Antibody substitutions against an Anopheles MD-2-related lipid-recognition protein

The surface this antibody Fv covers on the Anopheles MD-2-related lipid-recognition domain-containing protein is made of a strand, a short helical stretch and neighbouring loops. It carries several acidic side chains, interspersed with nonpolar patches of proline, leucine and phenylalanine.

Target sequence: MLPNYSVSSYSAENTFNCTLRSSEEIEGPLKYTATIQRCEMDLSKCEFFNTIETDALCELFSDPTFTARFLNSVSPPLTCPTKPGDYVFLNNKWDLSAVVRLPGSAYRWNIVTTVDQIATGRTVFCSEMMARIVVLRKKSNRIKH

Starting antibody: VH: QVQLQESGPGLVAPSQSLSITCTVSGFSLTNHLVNWVRQPPGKGLEWLGMIGLLGSAYYNSALKSRLSISKDNSKSQVFLKMNSLHTDDTARYYCARSRYQAIGYWGQGTTLTVSS VL: DIVLTQSPASLSASVGETVTITCRASGNVGKYFAWYQQKQGKSPQLLVYYASNLADGVPSRFSGSGSGTQYSLKINSLQPEDFGSYYCQHYKNNSHTFGGGTKLEIK

A model of the two together, with the target as the first chain:
Amino acid sequence: MLPNYSVSSYSAENTFNCTLRSSEEIEGPLKYTATIQRCEMDLSKCEFFNTIETDALCELFSDPTFTARFLNSVSPPLTCPTKPGDYVFLNNKWDLSAVVRLPGSAYRWNIVTTVDQIATGRTVFCSEMMARIVVLRKKSNRIKH
Amino acid sequence: QVQLQESGPGLVAPSQSLSITCTVSGFSLTNHLVNWVRQPPGKGLEWLGMIGLLGSAYYNSALKSRLSISKDNSKSQVFLKMNSLHTDDTARYYCARSRYQAIGYWGQGTTLTVSS
Amino acid sequence: DIVLTQSPASLSASVGETVTITCRASGNVGKYFAWYQQKQGKSPQLLVYYASNLADGVPSRFSGSGSGTQYSLKINSLQPEDFGSYYCQHYKNNSHTFGGGTKLEIK
């Protein structure tokens, strides 16, 4: 992870809703990789910005600080091994400023996330997310993202 | 290339405190966990604890009251502190990075002797 | 706290033999289980993780097995470089415990 910087007085709460379905048991250990690209607002050009990776994803599933910050709504809980079933995220909070500093509102950010099963090399999860970071001023703004 | 190197005082008197520094290179402390393990002369391995990615520390329950593990991500350093030393604490002390949830990369270790 | 009972404490064998080292956990640790080799004067090295997966570079003559409370490390066709000490370990719930070790000596 990058050094921790926070703009707590201007941070907007980022939430998402998602259902992840697995038809099979996914055994650890698991590697998490997030590849971040900086894109022009019209998406005409995207360039590599950073990669965040760890082979400690299964340890994070058991870390109370991590689960409170990033897996705060998922039901049932994510574990290693991950049992088959539907994992529902409902208004799950995710503060990107806690893990990476993404400069300004001038760009869109493309984030490709993979989870790989280390023993087999098999990718068991892949997603692509496009995000834009805005700063909300509490007294004069009501914009949420 | 992953490297870990322990640095400690070598010799300490009973009842005093130990401080050992682990300096790492080839990886970031924000991405990987680091463990502390000791081995008394001629004896087996004993896990002391580890420091997590977000700064949570985990300890061997039998030693928890005497241990403190912390890190400085910007300096690539992990710290082990142990209070109220006994002669039984004489051992080689390793720092070691997790791999596959197990302990995959080991330093050379540093010897601590607790003696009057 | 989960205790690991590793056996035997020492073992003598000849090059070419097959040996098995066992470890029993006092509670269910599932597949959160590893094996280590330590040659005299050296740091430990990971052999097996997640009960049965070989770490990178470990020869296929090593194999780990077990789940729940019973675990084994098997070494087929011993080579001269295999003599040394072996340790089992569980790492369930971000807590680690080592077994007492097995010293494998040349007969």

Numbering is sequential along each chain rather than following an antibody scheme. Antibody residues are labelled heavy-chain or light-chain, and all others belong to the target. Every structure and substitution effect here is inferred from computed models, with nothing measured. Each mutant is made from, and compared with, the best design so far, called the parent sequence.

1. Heavy-chain Y100S replaces a CDR-H3 tyrosine that rests against target Pro29 and Ile118. Computed binding goes down. The mutant has no reliable pose from which to read contacts, but serine is probably too small to cover those nonpolar side chains as the ring does.

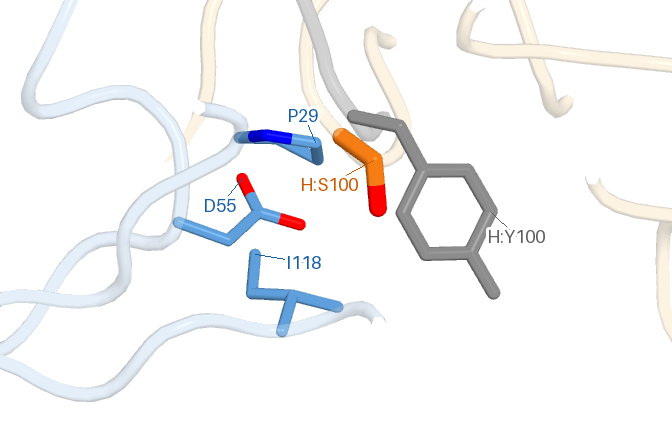
Heavy-chain Y100S with target Pro29, Asp55 and Ile118, showing the old side chain in gray, the new one in orange and target residues in blue. The close-ups each come from a single predicted structure, whose polar contacts are dashed; the text follows the consensus of the predictions, so the two can differ.

2. In CDR-H2, heavy-chain S56N changes a serine that hydrogen-bonds to target Thr65. This is expected to hurt badly, and the antibody's placement becomes uncertain. Asparagine can also form hydrogen bonds, but its longer amide may not fit where a small hydroxyl does.

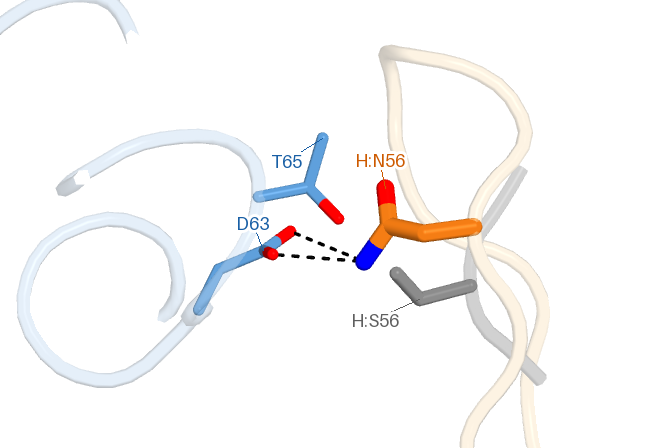
Heavy-chain S56N beside target Asp63 and Thr65.

3. Light-chain Tyr50, in CDR-L2, lies along the target loop of Glu27, Gly28 and Pro29, and Y50K makes it a lysine. Computed binding drops sharply, with no dependable pose. A possible charge pair with Glu27 seems a poor exchange for a flat ring covering the loop.

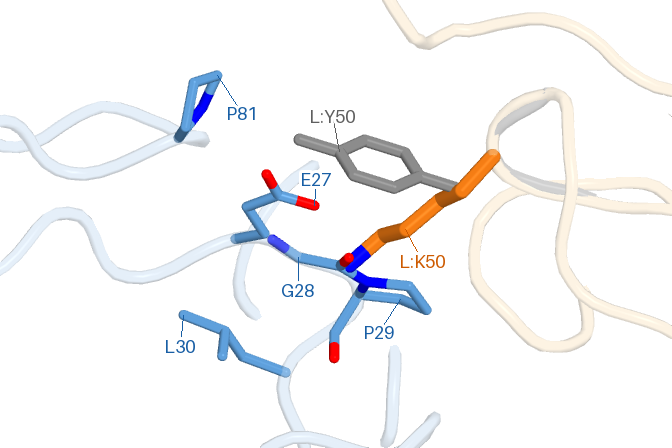
Light-chain Y50K, overlaid on the parent's pose, with target Glu27, Gly28 and Pro29.

4. Heavy-chain L53F enlarges a CDR-H2 leucine that sits against target Thr54 and Leu60. The substitution is expected to hurt. Its contacts cannot be assigned with confidence, though a rigid ring may be the wrong shape for the space leucine fills.

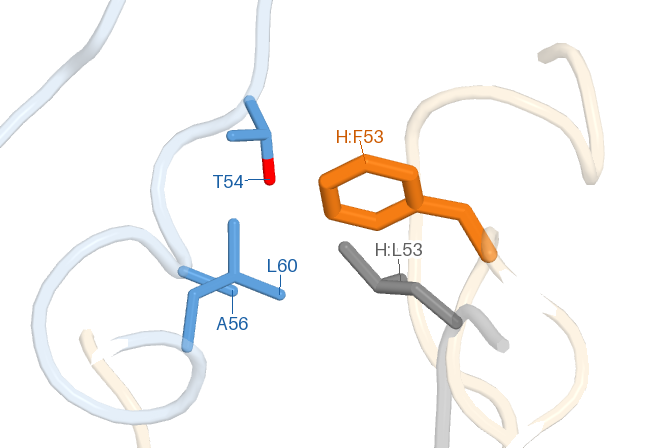
Heavy-chain L53F near target Thr54, Ala56 and Leu60.

5. Heavy-chain R97G removes a CDR-H3 arginine that only grazes target Asp55. Computed binding stays about level, so the parent sequence is kept. Glycine makes no lasting contact. Heavy-chain Leu33 and Leu53 gain contact with Ala56, and heavy-chain Leu54 with Leu60, while heavy-chain Gln101 loses Pro29 and Cys58. These shifts may roughly cancel.

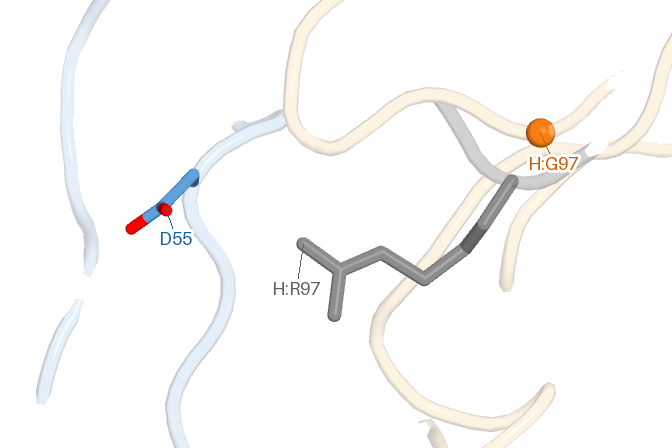
Heavy-chain R97G with target Asp55.

6. The CDR-H1 substitution heavy-chain L33K puts a positive charge where leucine leans on target Glu59. Computed binding falls steeply, and no clear pose emerges. Although the neighbour is acidic, this spot probably suits nonpolar packing, and burying a lysine is costly unless its tip reaches a partner.

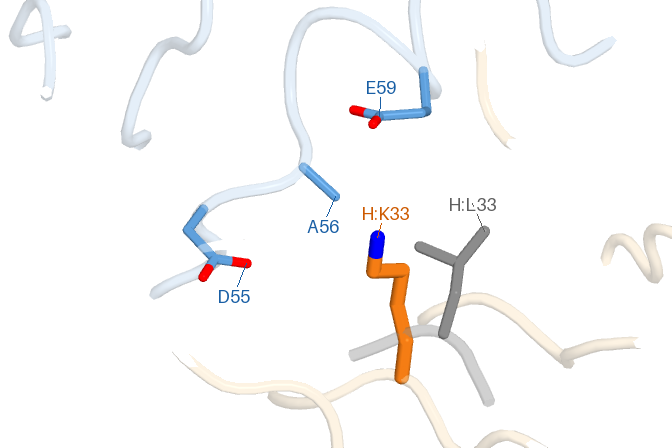
Heavy-chain L33K among target Asp55, Ala56 and Glu59.

7. Heavy-chain Q101K alters a CDR-H3 glutamine nestled against target Pro29, Cys58 and Glu59. It is expected to hurt a great deal. The modelled complex is too uncertain to show why, but a longer, charged side chain may be hard to accommodate between these residues.

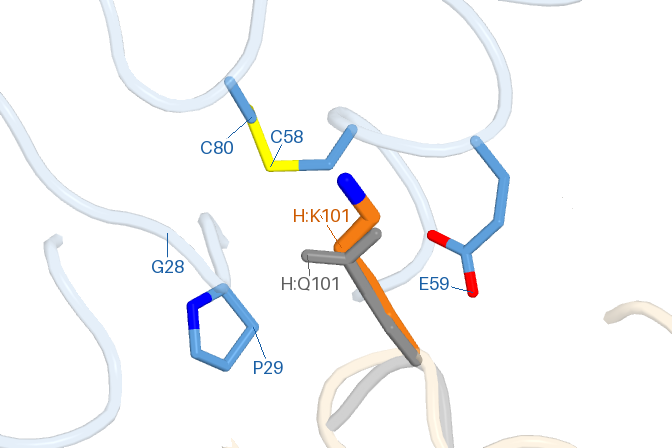
Heavy-chain Q101K, overlaid on the parent's pose, with target Pro29, Cys58 and Glu59.

8. Light-chain N94S shortens a CDR-L3 asparagine that touches target Glu59 and hydrogen-bonds to its backbone. Computed binding goes far down, leaving no trustworthy pose. Serine plausibly falls short of that backbone.

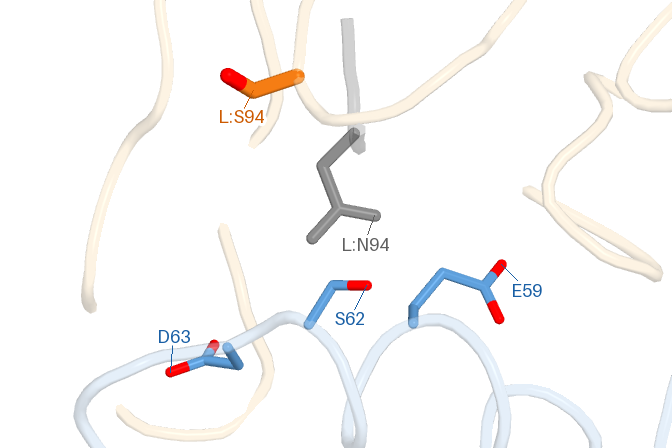
Light-chain N94S, overlaid on the parent's pose, with target Glu59, Ser62 and Asp63.

9. Heavy-chain Tyr58, in CDR-H2, brushes target Ser62, Asp63 and Pro64, and Y58H gives it a smaller, more polar ring. This is expected to hurt, and the pose becomes unreliable. Tyrosine may contribute more than its faint contacts suggest.

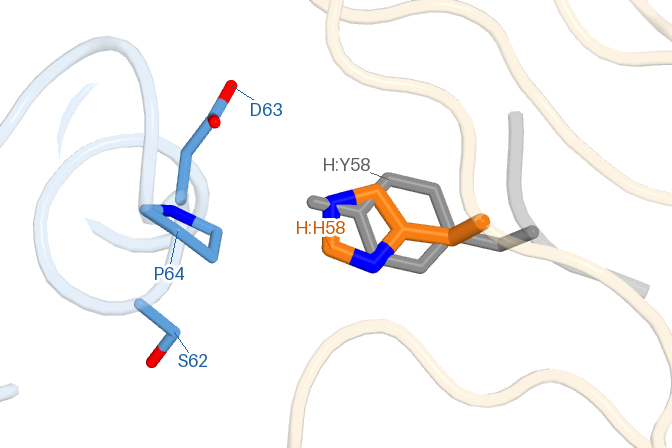
Heavy-chain Y58H beside target Ser62, Asp63 and Pro64.

10. Heavy-chain Y58K swaps the same tyrosine for lysine, close to target Asp63. Computed binding declines. There is no firm pose to support a salt bridge, and a flexible chain may be a poor substitute for the ring.

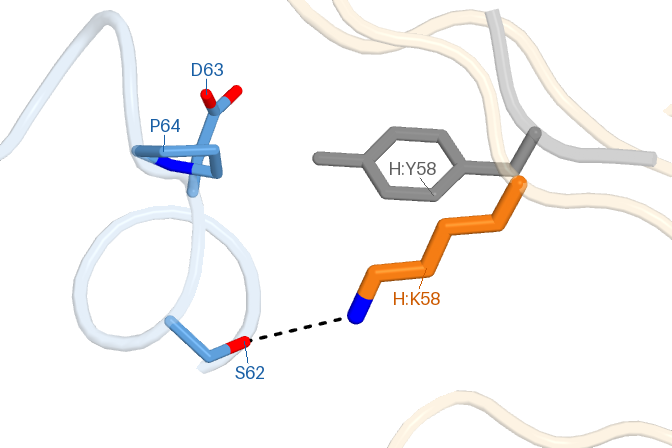
Heavy-chain Y58K near target Ser62, Asp63 and Pro64.

11. Heavy-chain Y58E places a negative charge at that lightly touching position. Computed binding goes down here too, again without a settled pose. Repulsion from Asp63 is possible, but since histidine and lysine also fare worse, loss of the large aromatic ring is the simpler inference.

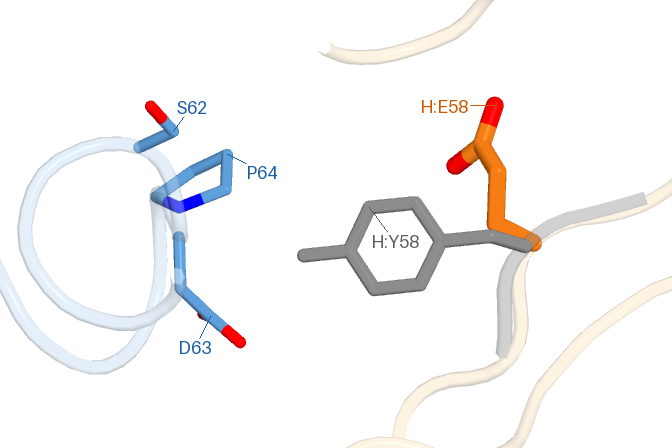
Heavy-chain Y58E, overlaid on the parent's pose, with target Ser62, Asp63 and Pro64.

12. Heavy-chain S28T adds a methyl group to a CDR-H1 serine that has no persistent target contact. It is expected to make little difference and is not carried forward. Threonine is similarly unengaged, which probably explains the result, although light-chain Tyr50 loses its contact with Pro29.

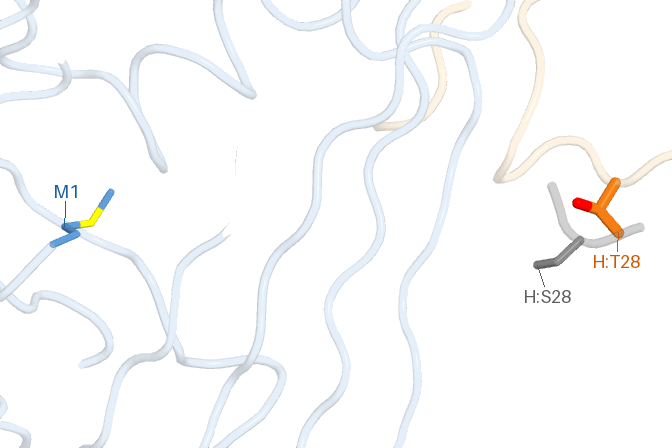
Heavy-chain S28T with target Met1.

13. Heavy-chain H32N replaces a CDR-H1 histidine that just reaches target Asp55. Computed binding goes up, and this mutant becomes the parent sequence. Asparagine itself makes no stable target contact. However, heavy-chain Leu33 now meets Ala56, heavy-chain Leu54 meets Leu60, and heavy-chain Tyr58 hydrogen-bonds to Glu59, while heavy-chain Gln101 loses Pro29. The benefit looks indirect, perhaps because a smaller residue lets the nearby loops settle against the target.

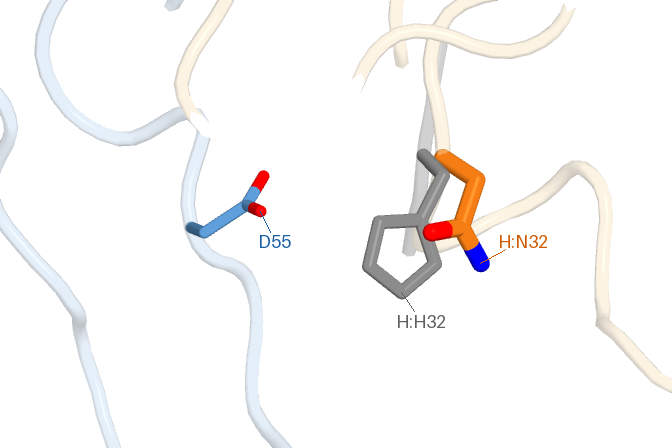
Heavy-chain H32N with target Asp55.

14. In CDR-L3, light-chain Y91K changes a tyrosine that does not consistently touch the target. The substitution is expected to help and joins the parent sequence. Lysine lies against Glu59 and forms a salt bridge with it. Heavy-chain Tyr58 moves its hydrogen bond from Glu59 to Asp63, while heavy-chain Leu53 loses Thr54 and heavy-chain Leu54 loses Leu60. The charge pair likely outweighs these losses, and unlike the earlier lysines, this one replaces a residue with no contact to give up.

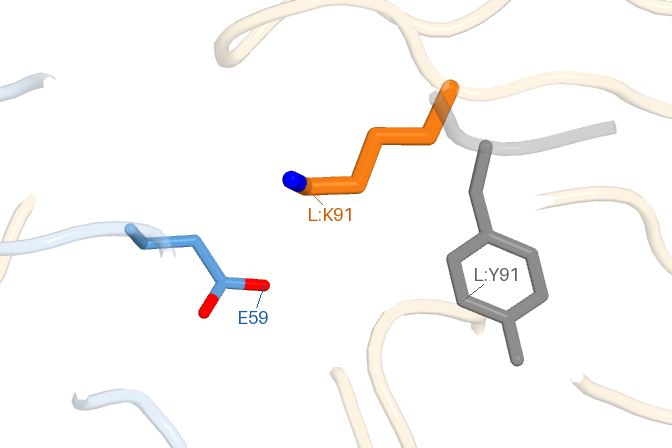
Light-chain Y91K with target Glu59.

15. Heavy-chain N32R puts arginine in place of the recently adopted asparagine, which has no regular target partner. Computed binding goes down, so asparagine stays. Arginine forms salt bridges with Glu53 and Asp55, the two CDR-H2 leucines recover their lost contacts, and the heavy-chain Leu53 backbone hydrogen-bonds to Glu59. Against that, the hydrogen bonds from heavy-chain Ser56 to Thr65 and heavy-chain Tyr58 to Asp63 disappear, and heavy-chain Tyr100 leaves Pro29. A bulky residue here may shift the antibody at the expense of more useful contacts.

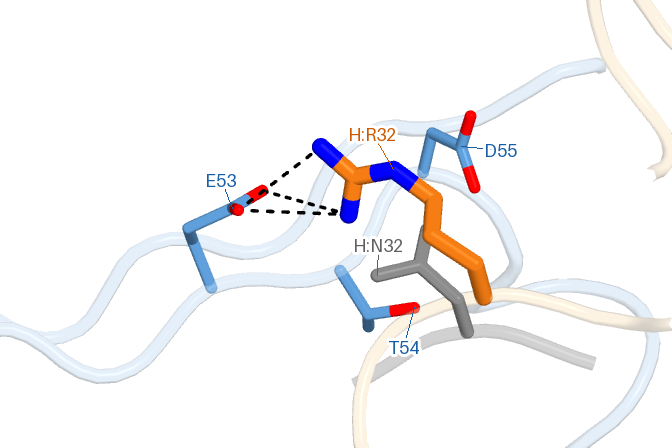
Heavy-chain N32R beside target Glu53, Thr54 and Asp55.

16. Heavy-chain L54W introduces tryptophan where a CDR-H2 leucine rests on Thr65 and Phe66 in the target's helical stretch. A large fall in computed binding follows, and the antibody cannot be placed reliably. The indole is probably too bulky for this patch.

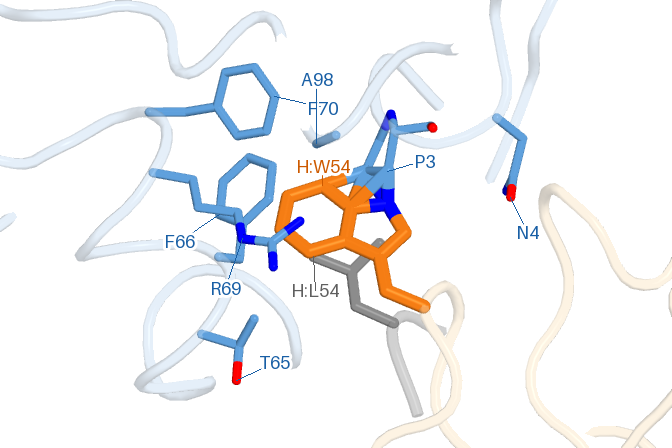
Heavy-chain L54W with target residues including Thr65, Phe66, Arg69 and Phe70.

17. Heavy-chain Y58F removes the hydroxyl from the tyrosine that, in the parent sequence, hydrogen-bonds to target Asp63. Computed binding rises, and the substitution is kept. Phenylalanine sits against Asp63, and light-chain Asn94 gains a hydrogen bond to the Ser62 backbone. Together with the histidine, lysine and glutamate mutants, made on an earlier parent, this suggests that the six-membered ring is the useful part and the hydroxyl is dispensable.

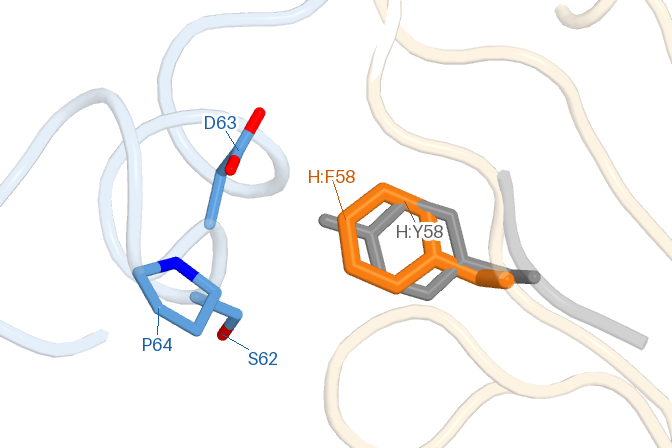
Heavy-chain Y58F beside target Ser62, Asp63 and Pro64.

The best design combines heavy-chain H32N and Y58F with light-chain Y91K. Its computed binding is far better than that of the starting antibody, and its interface is predicted with moderate confidence.

Final antibody: VH: QVQLQESGPGLVAPSQSLSITCTVSGFSLTNNLVNWVRQPPGKGLEWLGMIGLLGSAFYNSALKSRLSISKDNSKSQVFLKMNSLHTDDTARYYCARSRYQAIGYWGQGTTLTVSS VL: DIVLTQSPASLSASVGETVTITCRASGNVGKYFAWYQQKQGKSPQLLVYYASNLADGVPSRFSGSGSGTQYSLKINSLQPEDFGSYYCQHKKNNSHTFGGGTKLEIK

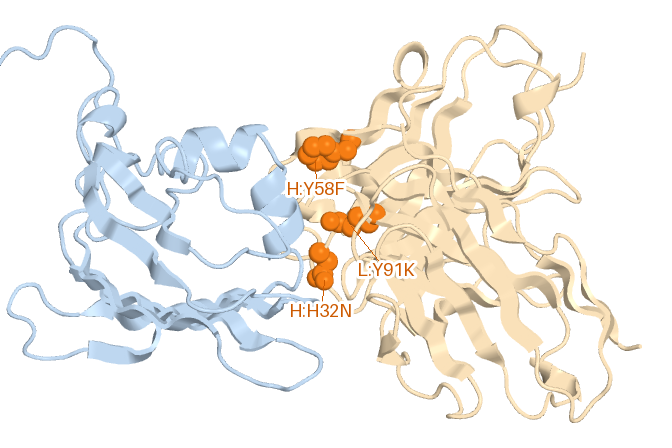
The whole final complex, with the target in pale blue, the antibody in pale orange and side chains that differ from the start as orange spheres.

For this target, the predictions favor aromatic cover over the Pro29 loop, supplied by heavy-chain Tyr100 and light-chain Tyr50. They favor medium-sized nonpolar side chains, heavy-chain Leu33, Leu53 and Leu54, along the surface from Thr54 to Phe66, and phenylalanine at heavy-chain position 58 beside Asp63. Neutral polar residues of suitable length also appear important: heavy-chain Ser56 for Thr65, light-chain Asn94 for the Glu59 and Ser62 backbone, and heavy-chain Gln101, which hydrogen-bonds to the Asp55 backbone in the final model. At heavy-chain position 32, a compact asparagine is preferred over histidine or arginine.

Added positive charge is favored at light-chain position 91, where lysine reaches Glu59, but an acidic surface does not reward it everywhere. The predictions argue against trading established contact residues for lysine, shrinking heavy-chain Tyr100 or light-chain Asn94 to serine, lengthening heavy-chain Ser56, and enlarging the CDR-H2 leucines into aromatics.